The target is a DUF4939 domain-containing protein from Heterobasidion irregulare, possibly just one domain of it.

Target sequence: MSGQASTFTDTPPTTVQSGRGKVKLPDNYTGDHIESQKFMLQCLLLFTAESDRYKTDQDKISLVLSCMRYGTAGAWVENFLLKSVGVDPPTDLGTWMNFLAKFRLQFRETGKTNKA

Starting antibody Fv, numbered sequentially along each chain: VH: EVQLQQSGAELVRAGSSVKMSCKASGYTFTDSVINWVKQRPGQGLEWIGYIFSGGDETKYNEKFKGKTTLTVDKSSSTAYMQLRSLTSEDSAVYFCAREVFSLLGSALEYWGQGTTLTVSS VL: DISMTQGTSSLSARLGDRVTISCRASQDISNELNWYQQKPDGTVSLLIYYASNLASGVPSRFSGSGSGTDYSLTISTLEQEDIATYFCQQDYSAVLTFGGGTKLEIK

Structure prediction before any mutation:
């Protein structure tokens, strides 16, 4: 389990080639934890259906970031990308597993629904 | 294979501080989130906090803010927990555990063996 | 904080019995619920993640179920090595919380 794919990544993607252009891009994610599971499932569907376009960790991370334009998510993405400016190489977004941890940690706690 | 090896048992005086370690092997340390969990004798599990070694980010249970400090040494793949101003309430077994993330949630998949702390008056 | 309640703190059963341990969250946690086993020697291991998925190496006699606020861990056929304390834990919130534990004994 450690560092392995989620339960949704065990589908056999190599037997599916069609469906390109039929799978909608994920809805824009604004930062609400309740919606994060739906958003990530939409990302998984796209990665599976268009595996030839989303081969590398950079491809997957870039797709996810491009769908986070507004709200808390948009602010987080802006800060995330500004930290890569002036870094050599400036387009290295890291590994998918590291990104997934950052994403889950950032958007797991809304604070507003879990008042102690 | 993933392993978390914790430092040995500690016997310390009340009022002092202690620093215990959790050495990781078998995975990329910079991609890990190490949680710490307290268990008093005969009682349940209580979450202390985590440290994300990849980003040096920490989060603490409010109960343990001011009591604890979590750090990492990336070169040795070791996480540390320091407890200060020790009292008898701090006598417990302390676990480190690696959190593993999936698309929909997370779990504490790998656990250290625990470090027993006994605080004497 | 999200509180986790295990209604039974101690439970006795015979070898071969079907055992069910319950866990209730103070709010809907969208199946972000895990189960851990703590053996008498203190060793803790993951059994179930995301409410119903069996962790690697865990015997198939263990299963998890539930949704929303109500979750259960089931041991279909109790074995001697299942003497342990069982904890539920939610990961819905960044403040992780555990149930109080259910100690399982064989009578």
């Amino acid at each position: 389990m450690s560092g392995q794919a989620s339960t949704f990544t065990d589908t056999p993607p190599t037997t599916v080639q069609s469906g390109r252009g039929k799978v909608k891009l994920p809805d824009n994610y604004t930062g609400d934890h309740i919606e994060s599971q739906k958003f990530m499932l939409q990302c998984l569907l796209l990665f599976t259906a268009e595996s030839d376009r989303y081969k590398t960790d950079q491809d997957k991370i870039s797709l996810v970031l491009s769908c986070m334009r507004y709200g808390t998510a948009g602010a987080w993405v802006e800060n995330f990308l500004l930290k890569s400016v002036g870094v050599d190489p400036p387009t290295d977004l890291g590994t998918w597993m590291n990104f997934l941890a950052k994403f889950r940690l950032q958007f797991r706690e809304t604070g507003k629904t879990n008042k102690a | 294979e993933v392993q978390l090896q914790q430092s040995g048992a500690e016997l310390v005086r009340a009022g002092s501080s202690v620093k215990m370690s959790c050495k990781a092997s078998g995975y990329t340390f910079t991609d890990s989130v190490i949680n710490w969990v307290k268990q008093r004798p005969g009682q349940g599990l209580e979450w202390i906090g985590y440290i994300f070694s990849g980003g040096d980010e920490t989060k603490y249970n409010e109960k343990f803010k001011g009591k604890t400090t979590l750090t990492v040494d990336k070169s040795s793949s070791t996480a540390y927990m320091q407890l200060r101003s020790l009292t008898s309430e701090d006598s417990a077994v302390y676990f480190c555990a690696r959190e593993v993330f999936s698309l929909l949630g997370s779990a504490l998949e790998y656990w250290g063996q625990g470090t027993t702390l006994t605080v004497s008056s | 904080d999200i509180s986790m309640t295990q209604g039974t703190s101690s439970l006795s059963a015979r070898l071969g019995d079907r055992v069910t341990i319950s866990c209730r969250a103070s709010q809907d946690i969208s199946n972000e619920l895990n189960w851990y086993q703590q053996k008498p020697d203190g060793t803790v291991s993951l059994l179930i993640y995301y409410a119903s998925n069996l962790a690697s190496g865990v015997p198939s006699r263990f299963s998890g179920s539930g949704s929303g606020t109500d979750y259960s861990l089931t041991i279909s056929t109790l074995e001697q090595e299942d003497i342990a304390t069982y904890f539920c834990q939610q990961d819905y919130s960044a403040v992780l919380t555990f149930g109080g534990g259910t100690k399982l004994e064989i009578k």

All structures and outcomes here are unverified model predictions, not measurements.

The first candidate was heavy D31G + light Y92Q. Heavy D31 had hydrogen-bonded to target N98, and light Y92 had rested against target H33. The pair likely disfavored complex formation. Both new residues only grazed the target and the pose shifted, plausibly because those anchors were gone. The starting design remained the running best.

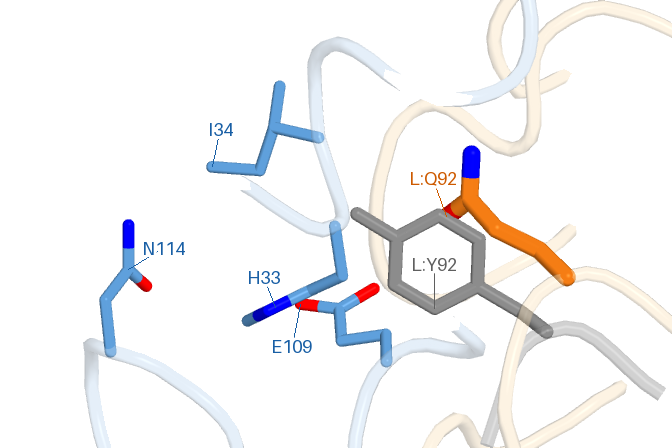
Light Y92Q near target H33, I34, E109 and N114, with the old side chain gray, the new one orange and target residues blue. Only one of the repeated predictions is pictured each time, with dashes for its possible hydrogen bonds; some don't hold up in repeat predictions, and the text doesn't count them.

Light N53R + A94D changed a CDR-L2 residue with no steady contact and a CDR-L3 residue that brushed target R108 and E109. The predicted consequence for complex formation was a gain. Light R53 found no stable partner, but light D94 lay against target R108 and T110 and hydrogen-bonded to the backbone of E109 and G111. Gripping this loop may explain the gain, though neither substitution was tested alone. Both were carried forward.

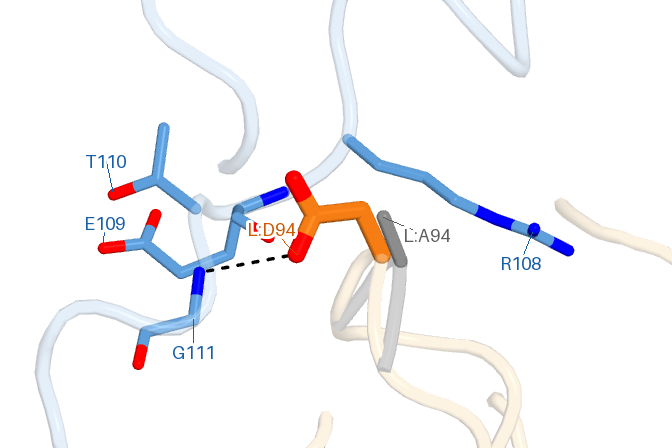
Light A94D beside target R108 through G111.

In heavy D31N + light L96K, the original aspartate had by now bonded to target T95, and the leucine had skimmed target R108. The modelled interaction was greatly weakened. Heavy N31 leaned on target N98, while light K96 put a positive charge beside target R108. Repulsion was a likely contributor.

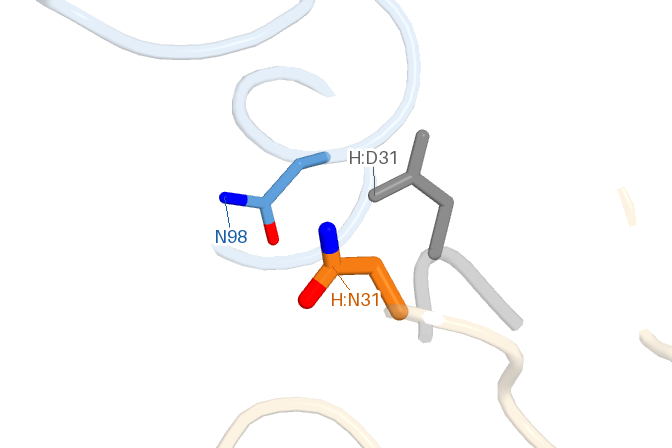
Heavy D31N by target N98, with the old binder overlaid on the new pose.

Heavy Y50D + light D91Y replaced a tyrosine lying on target L105 and an aspartate with a backbone hydrogen bond to target R108. Predicted affinity was reduced. Both new residues merely grazed target R108, and heavy F101 also lost target L105, suggesting that this leucine needed its aromatic cover.

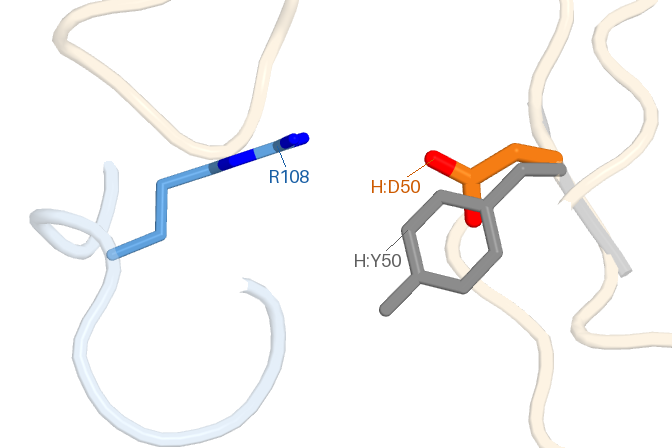
Heavy Y50D near target R108, with the old binder overlaid on the new pose.

Heavy L104K + light E32Y altered a CDR-H3 leucine touching target L41 and a CDR-L1 glutamate hydrogen-bonded to target H33 and Q37. The pair likely disfavored complex formation strongly. The lysine held no steady contact, and the tyrosine lay against target R104 without the glutamate's bonds. Making the binder more positive near that arginine may have added to the cost.

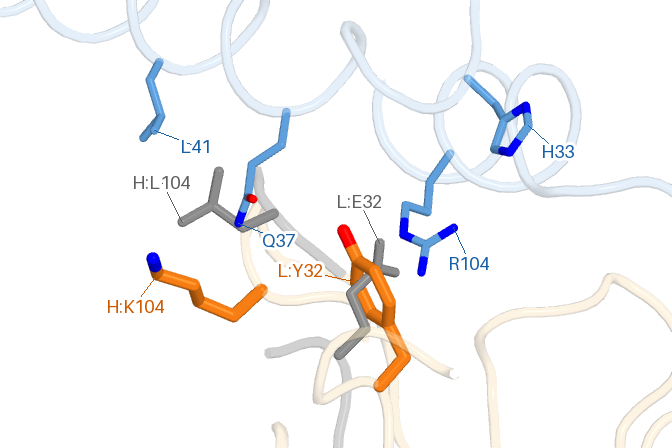
Light E32Y and heavy L104K among target H33, Q37, L41 and R104.

Heavy D31Y + light E32L exchanged the acids bonded to target T95 and to target H33 and Q37, respectively. The computed consequence was a large loss. The model could not place the antibody reliably, so no new contacts could be read. Losing polar anchors on both chains was a possible cause.

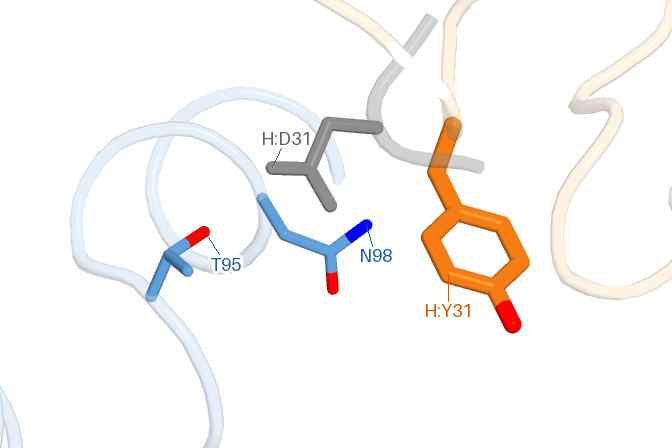
Heavy D31Y near target T95 and N98, with the variant overlaid on the earlier pose.

Heavy V33I + D56E enlarged a valine that brushed target A101 and L105 and an aspartate with no lasting contact. In this variant, the predicted interaction was weakened. The isoleucine settled against target L105 and the glutamate stayed unengaged, so the contacts did not explain the decline.

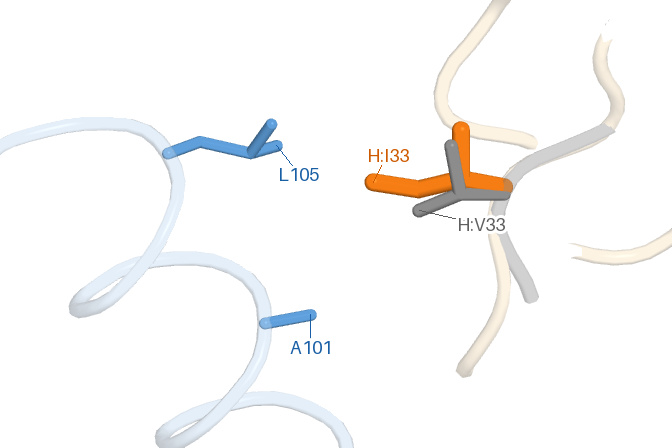
Heavy V33I by target A101 and L105, with the old binder overlaid on the new pose.

Light D91N neutralized the CDR-L3 residue that had a backbone hydrogen bond to target R108. Predicted affinity was essentially unchanged. Asparagine kept the bond, suggesting that the charge was dispensable here. The substitution was not kept.

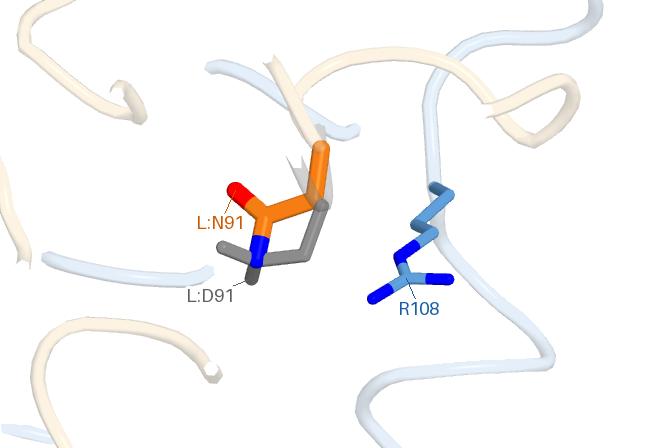
Light D91N beside target R108.

Heavy L103F + L104D changed the tip of CDR-H3, where L103 had nestled among target M40, L44, W96 and L100, and L104 had touched target L41. The pair likely left complex formation about unaffected. Heavy F103 additionally reached target D10, C43 and F47, while heavy D104 gave up target L41 and made a backbone hydrogen bond to Q37. Fuller packing may have offset the lost leucine. The running best stood.

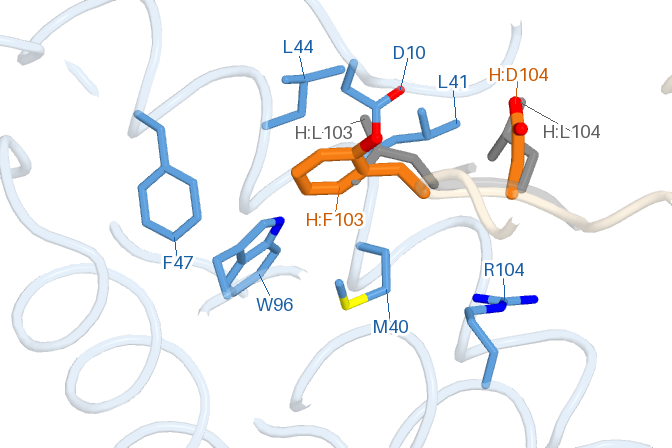
Heavy L103F and L104D among target D10, M40, L41, L44, F47, W96 and R104, with the old binder overlaid on the new pose.

Heavy L104D + light E32Y again replaced the partners of target L41 and of target H33 and Q37. The predicted consequence was a loss. The aspartate found no steady partner, and the tyrosine touched target Q37 without hydrogen bonding. The drop was smaller than with heavy L104K + light E32Y, so lysine appeared the poorer choice at heavy 104, perhaps because target R104 was nearby.

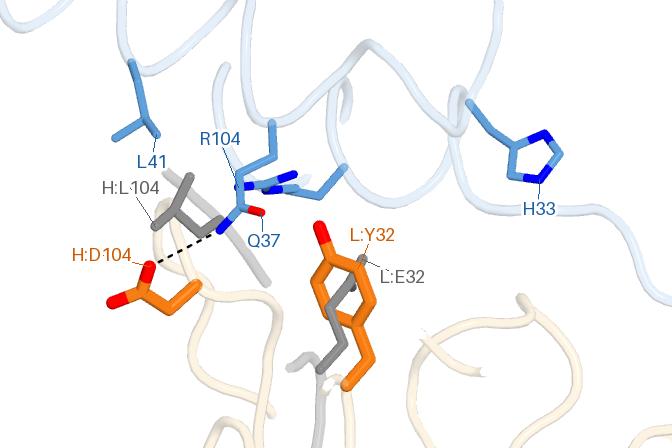
Heavy L104D and light E32Y among target H33, Q37, L41 and R104.

Light Y92R replaced a CDR-L3 tyrosine that lay against target H33 and E109 and shared a backbone hydrogen bond with the latter. The modelled interaction was strengthened. Arginine formed a salt bridge with target E109 and a hydrogen bond to Q37, probably benefiting from both its charge and its reach. This candidate became the running best.

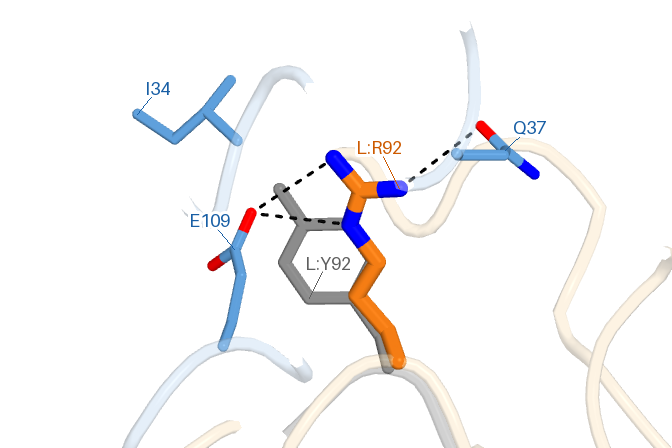
Light Y92R near target I34, Q37 and E109, with the old binder overlaid on the new pose.

In heavy F101N + S102V, the original phenylalanine had covered target L100, A101, R104 and L105, and the serine had hydrogen-bonded to target D10. Predicted affinity was sharply reduced. Asparagine touched target L100 and bonded to R104 but left A101 and L105. Valine lay against target F8 and D10, losing the serine's bond. The small amide was probably a poor stand-in for a ring on this largely nonpolar helix face, though valine may have shared the blame.

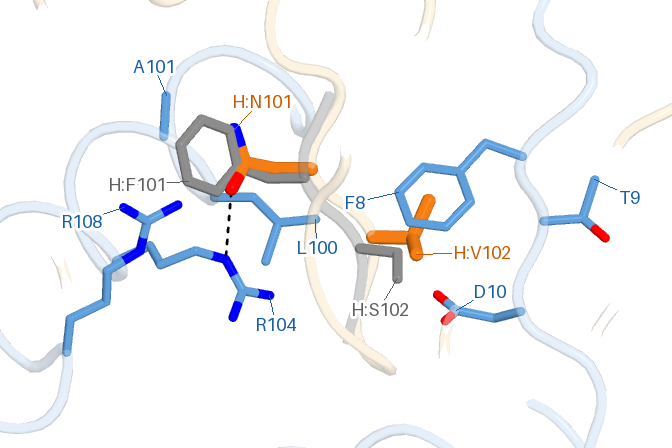
Heavy F101N and S102V among target F8, T9, D10, L100, A101, R104 and R108.

Next came heavy L103M + light D94N. The leucine had occupied the pocket of target M40, C43, L44, F47, W96 and L100 and bonded through its backbone to D10. The aspartate had held target E109 through G111. The pair likely favored complex formation. Methionine kept the same partners, its flexible chain perhaps fitting them better. Asparagine retained the backbone bond to target E109 and turned to hydrogen-bond with R108 and the L105 backbone. Their shares could not be separated, and both entered the running best.

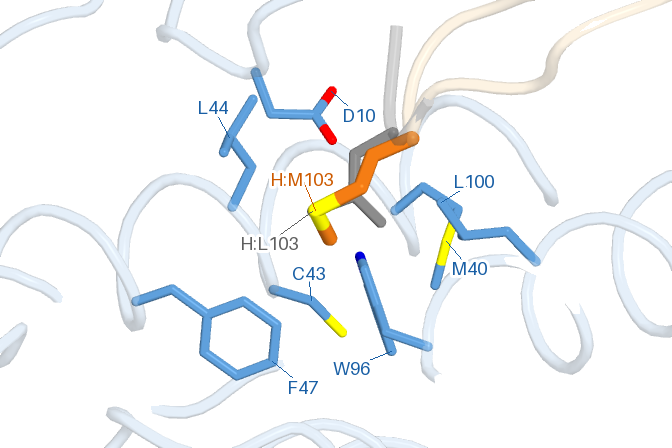
Heavy L103M among target D10, M40, C43, L44, F47, W96 and L100.

Heavy D31G + G105Y changed an aspartate that bonded to target T95 and touched M97, and a glycine that skimmed target R104. The computed consequence was a loss. Tyrosine reached target F8 and the T9 backbone, but heavy G31 only brushed target N98, and heavy T30 lost its bond there. The loosened CDR-H1 may have outweighed the new contacts.

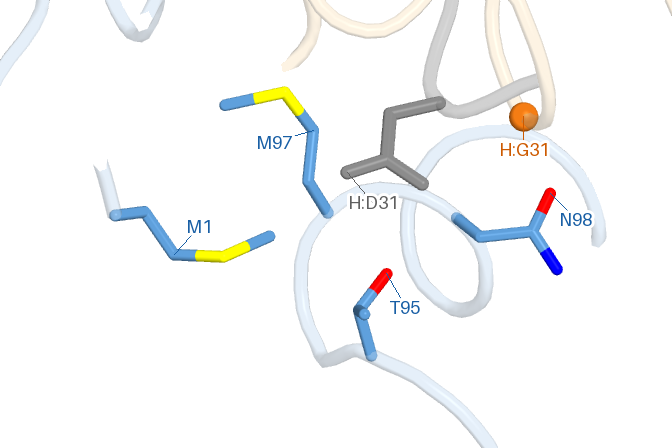
Heavy D31G near target M1, T95, M97 and N98.

Heavy R98F + G105A replaced an arginine bonded to the backbone of target A5, along with the same glycine beside target R104. In this variant, the predicted interaction was weakened. Alanine gained a backbone hydrogen bond to target R104, but phenylalanine made no steady contact. Releasing the target's N-terminal segment was a plausible cost.

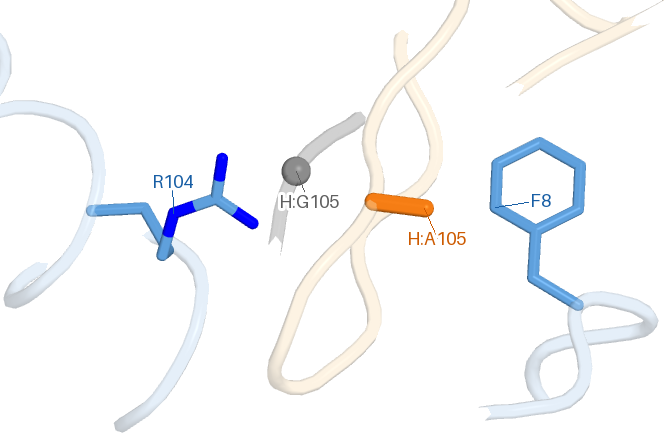
Heavy G105A near target F8 and R104.

Heavy G105S + light N94D altered the glycine next to target R104 and the asparagine engaging target L105, R108 and E109. Predicted affinity was about unchanged. Serine hardly met the target, and aspartate returned to target E109 through G111. Either residue thus seemed workable at light 94. Neither substitution was kept.

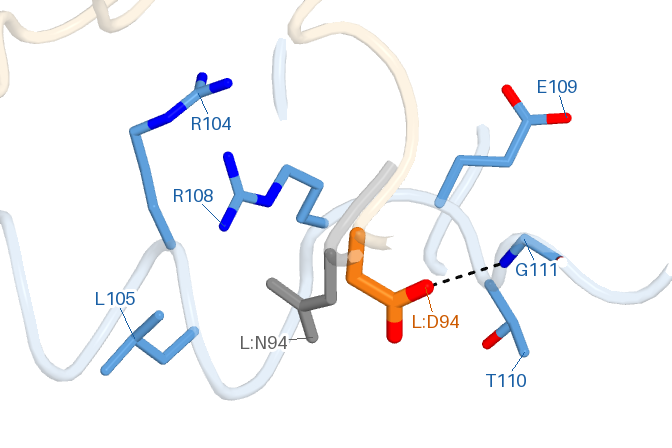
Light N94D near target R104, L105 and R108 through G111.

The best design overall carried heavy L103M + light N53R + light Y92R + light A94N. It was predicted to bind far better than the start, with a confidently modelled interface.

Final sequence: VH: EVQLQQSGAELVRAGSSVKMSCKASGYTFTDSVINWVKQRPGQGLEWIGYIFSGGDETKYNEKFKGKTTLTVDKSSSTAYMQLRSLTSEDSAVYFCAREVFSMLGSALEYWGQGTTLTVSS VL: DISMTQGTSSLSARLGDRVTISCRASQDISNELNWYQQKPDGTVSLLIYYASRLASGVPSRFSGSGSGTDYSLTISTLEQEDIATYFCQQDRSNVLTFGGGTKLEIK

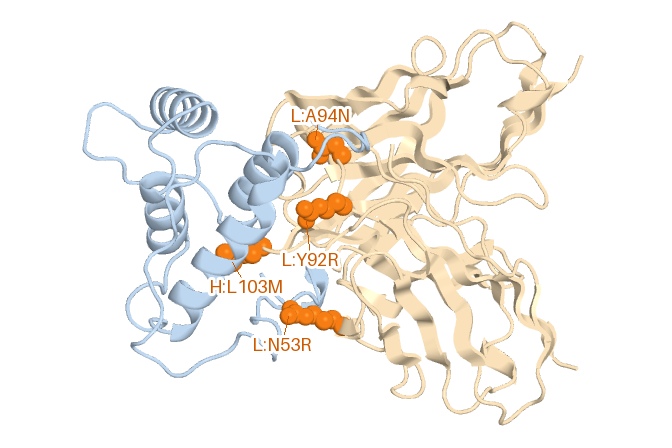
The final complex, target pale blue and binder pale orange, with side chains that differ from the start as orange spheres.

The predictions favor a hydrophobic CDR-H3 core. Heavy 103 suited a large nonpolar side chain in the pocket around target M40, L44, F47 and W96, with methionine in the best design and heavy L104 alongside. Aromatics at heavy 50, 52 and 101 covered the helix face from target A101 to L105.

Around that core, the predictions favor matched charges and hydrogen bonds. Arginine at light 92, facing target E109, was the only gain traced to a single substitution. Asparagine or aspartate served at light 91 and 94, along the target loop from R108 to G111. Light E32 paired with target Q37 and R104, heavy E99 with target R108, and heavy D31 with target T95. Heavy R98 and light R53 bonded to the backbone of the target's N-terminal segment.

The predictions argue against lysine near target R104 or R108, small polar replacements for heavy Y50 or F101, and giving up heavy D31, heavy R98 or light E32. These cautions all came from paired substitutions, so the blame on any one position is an inference.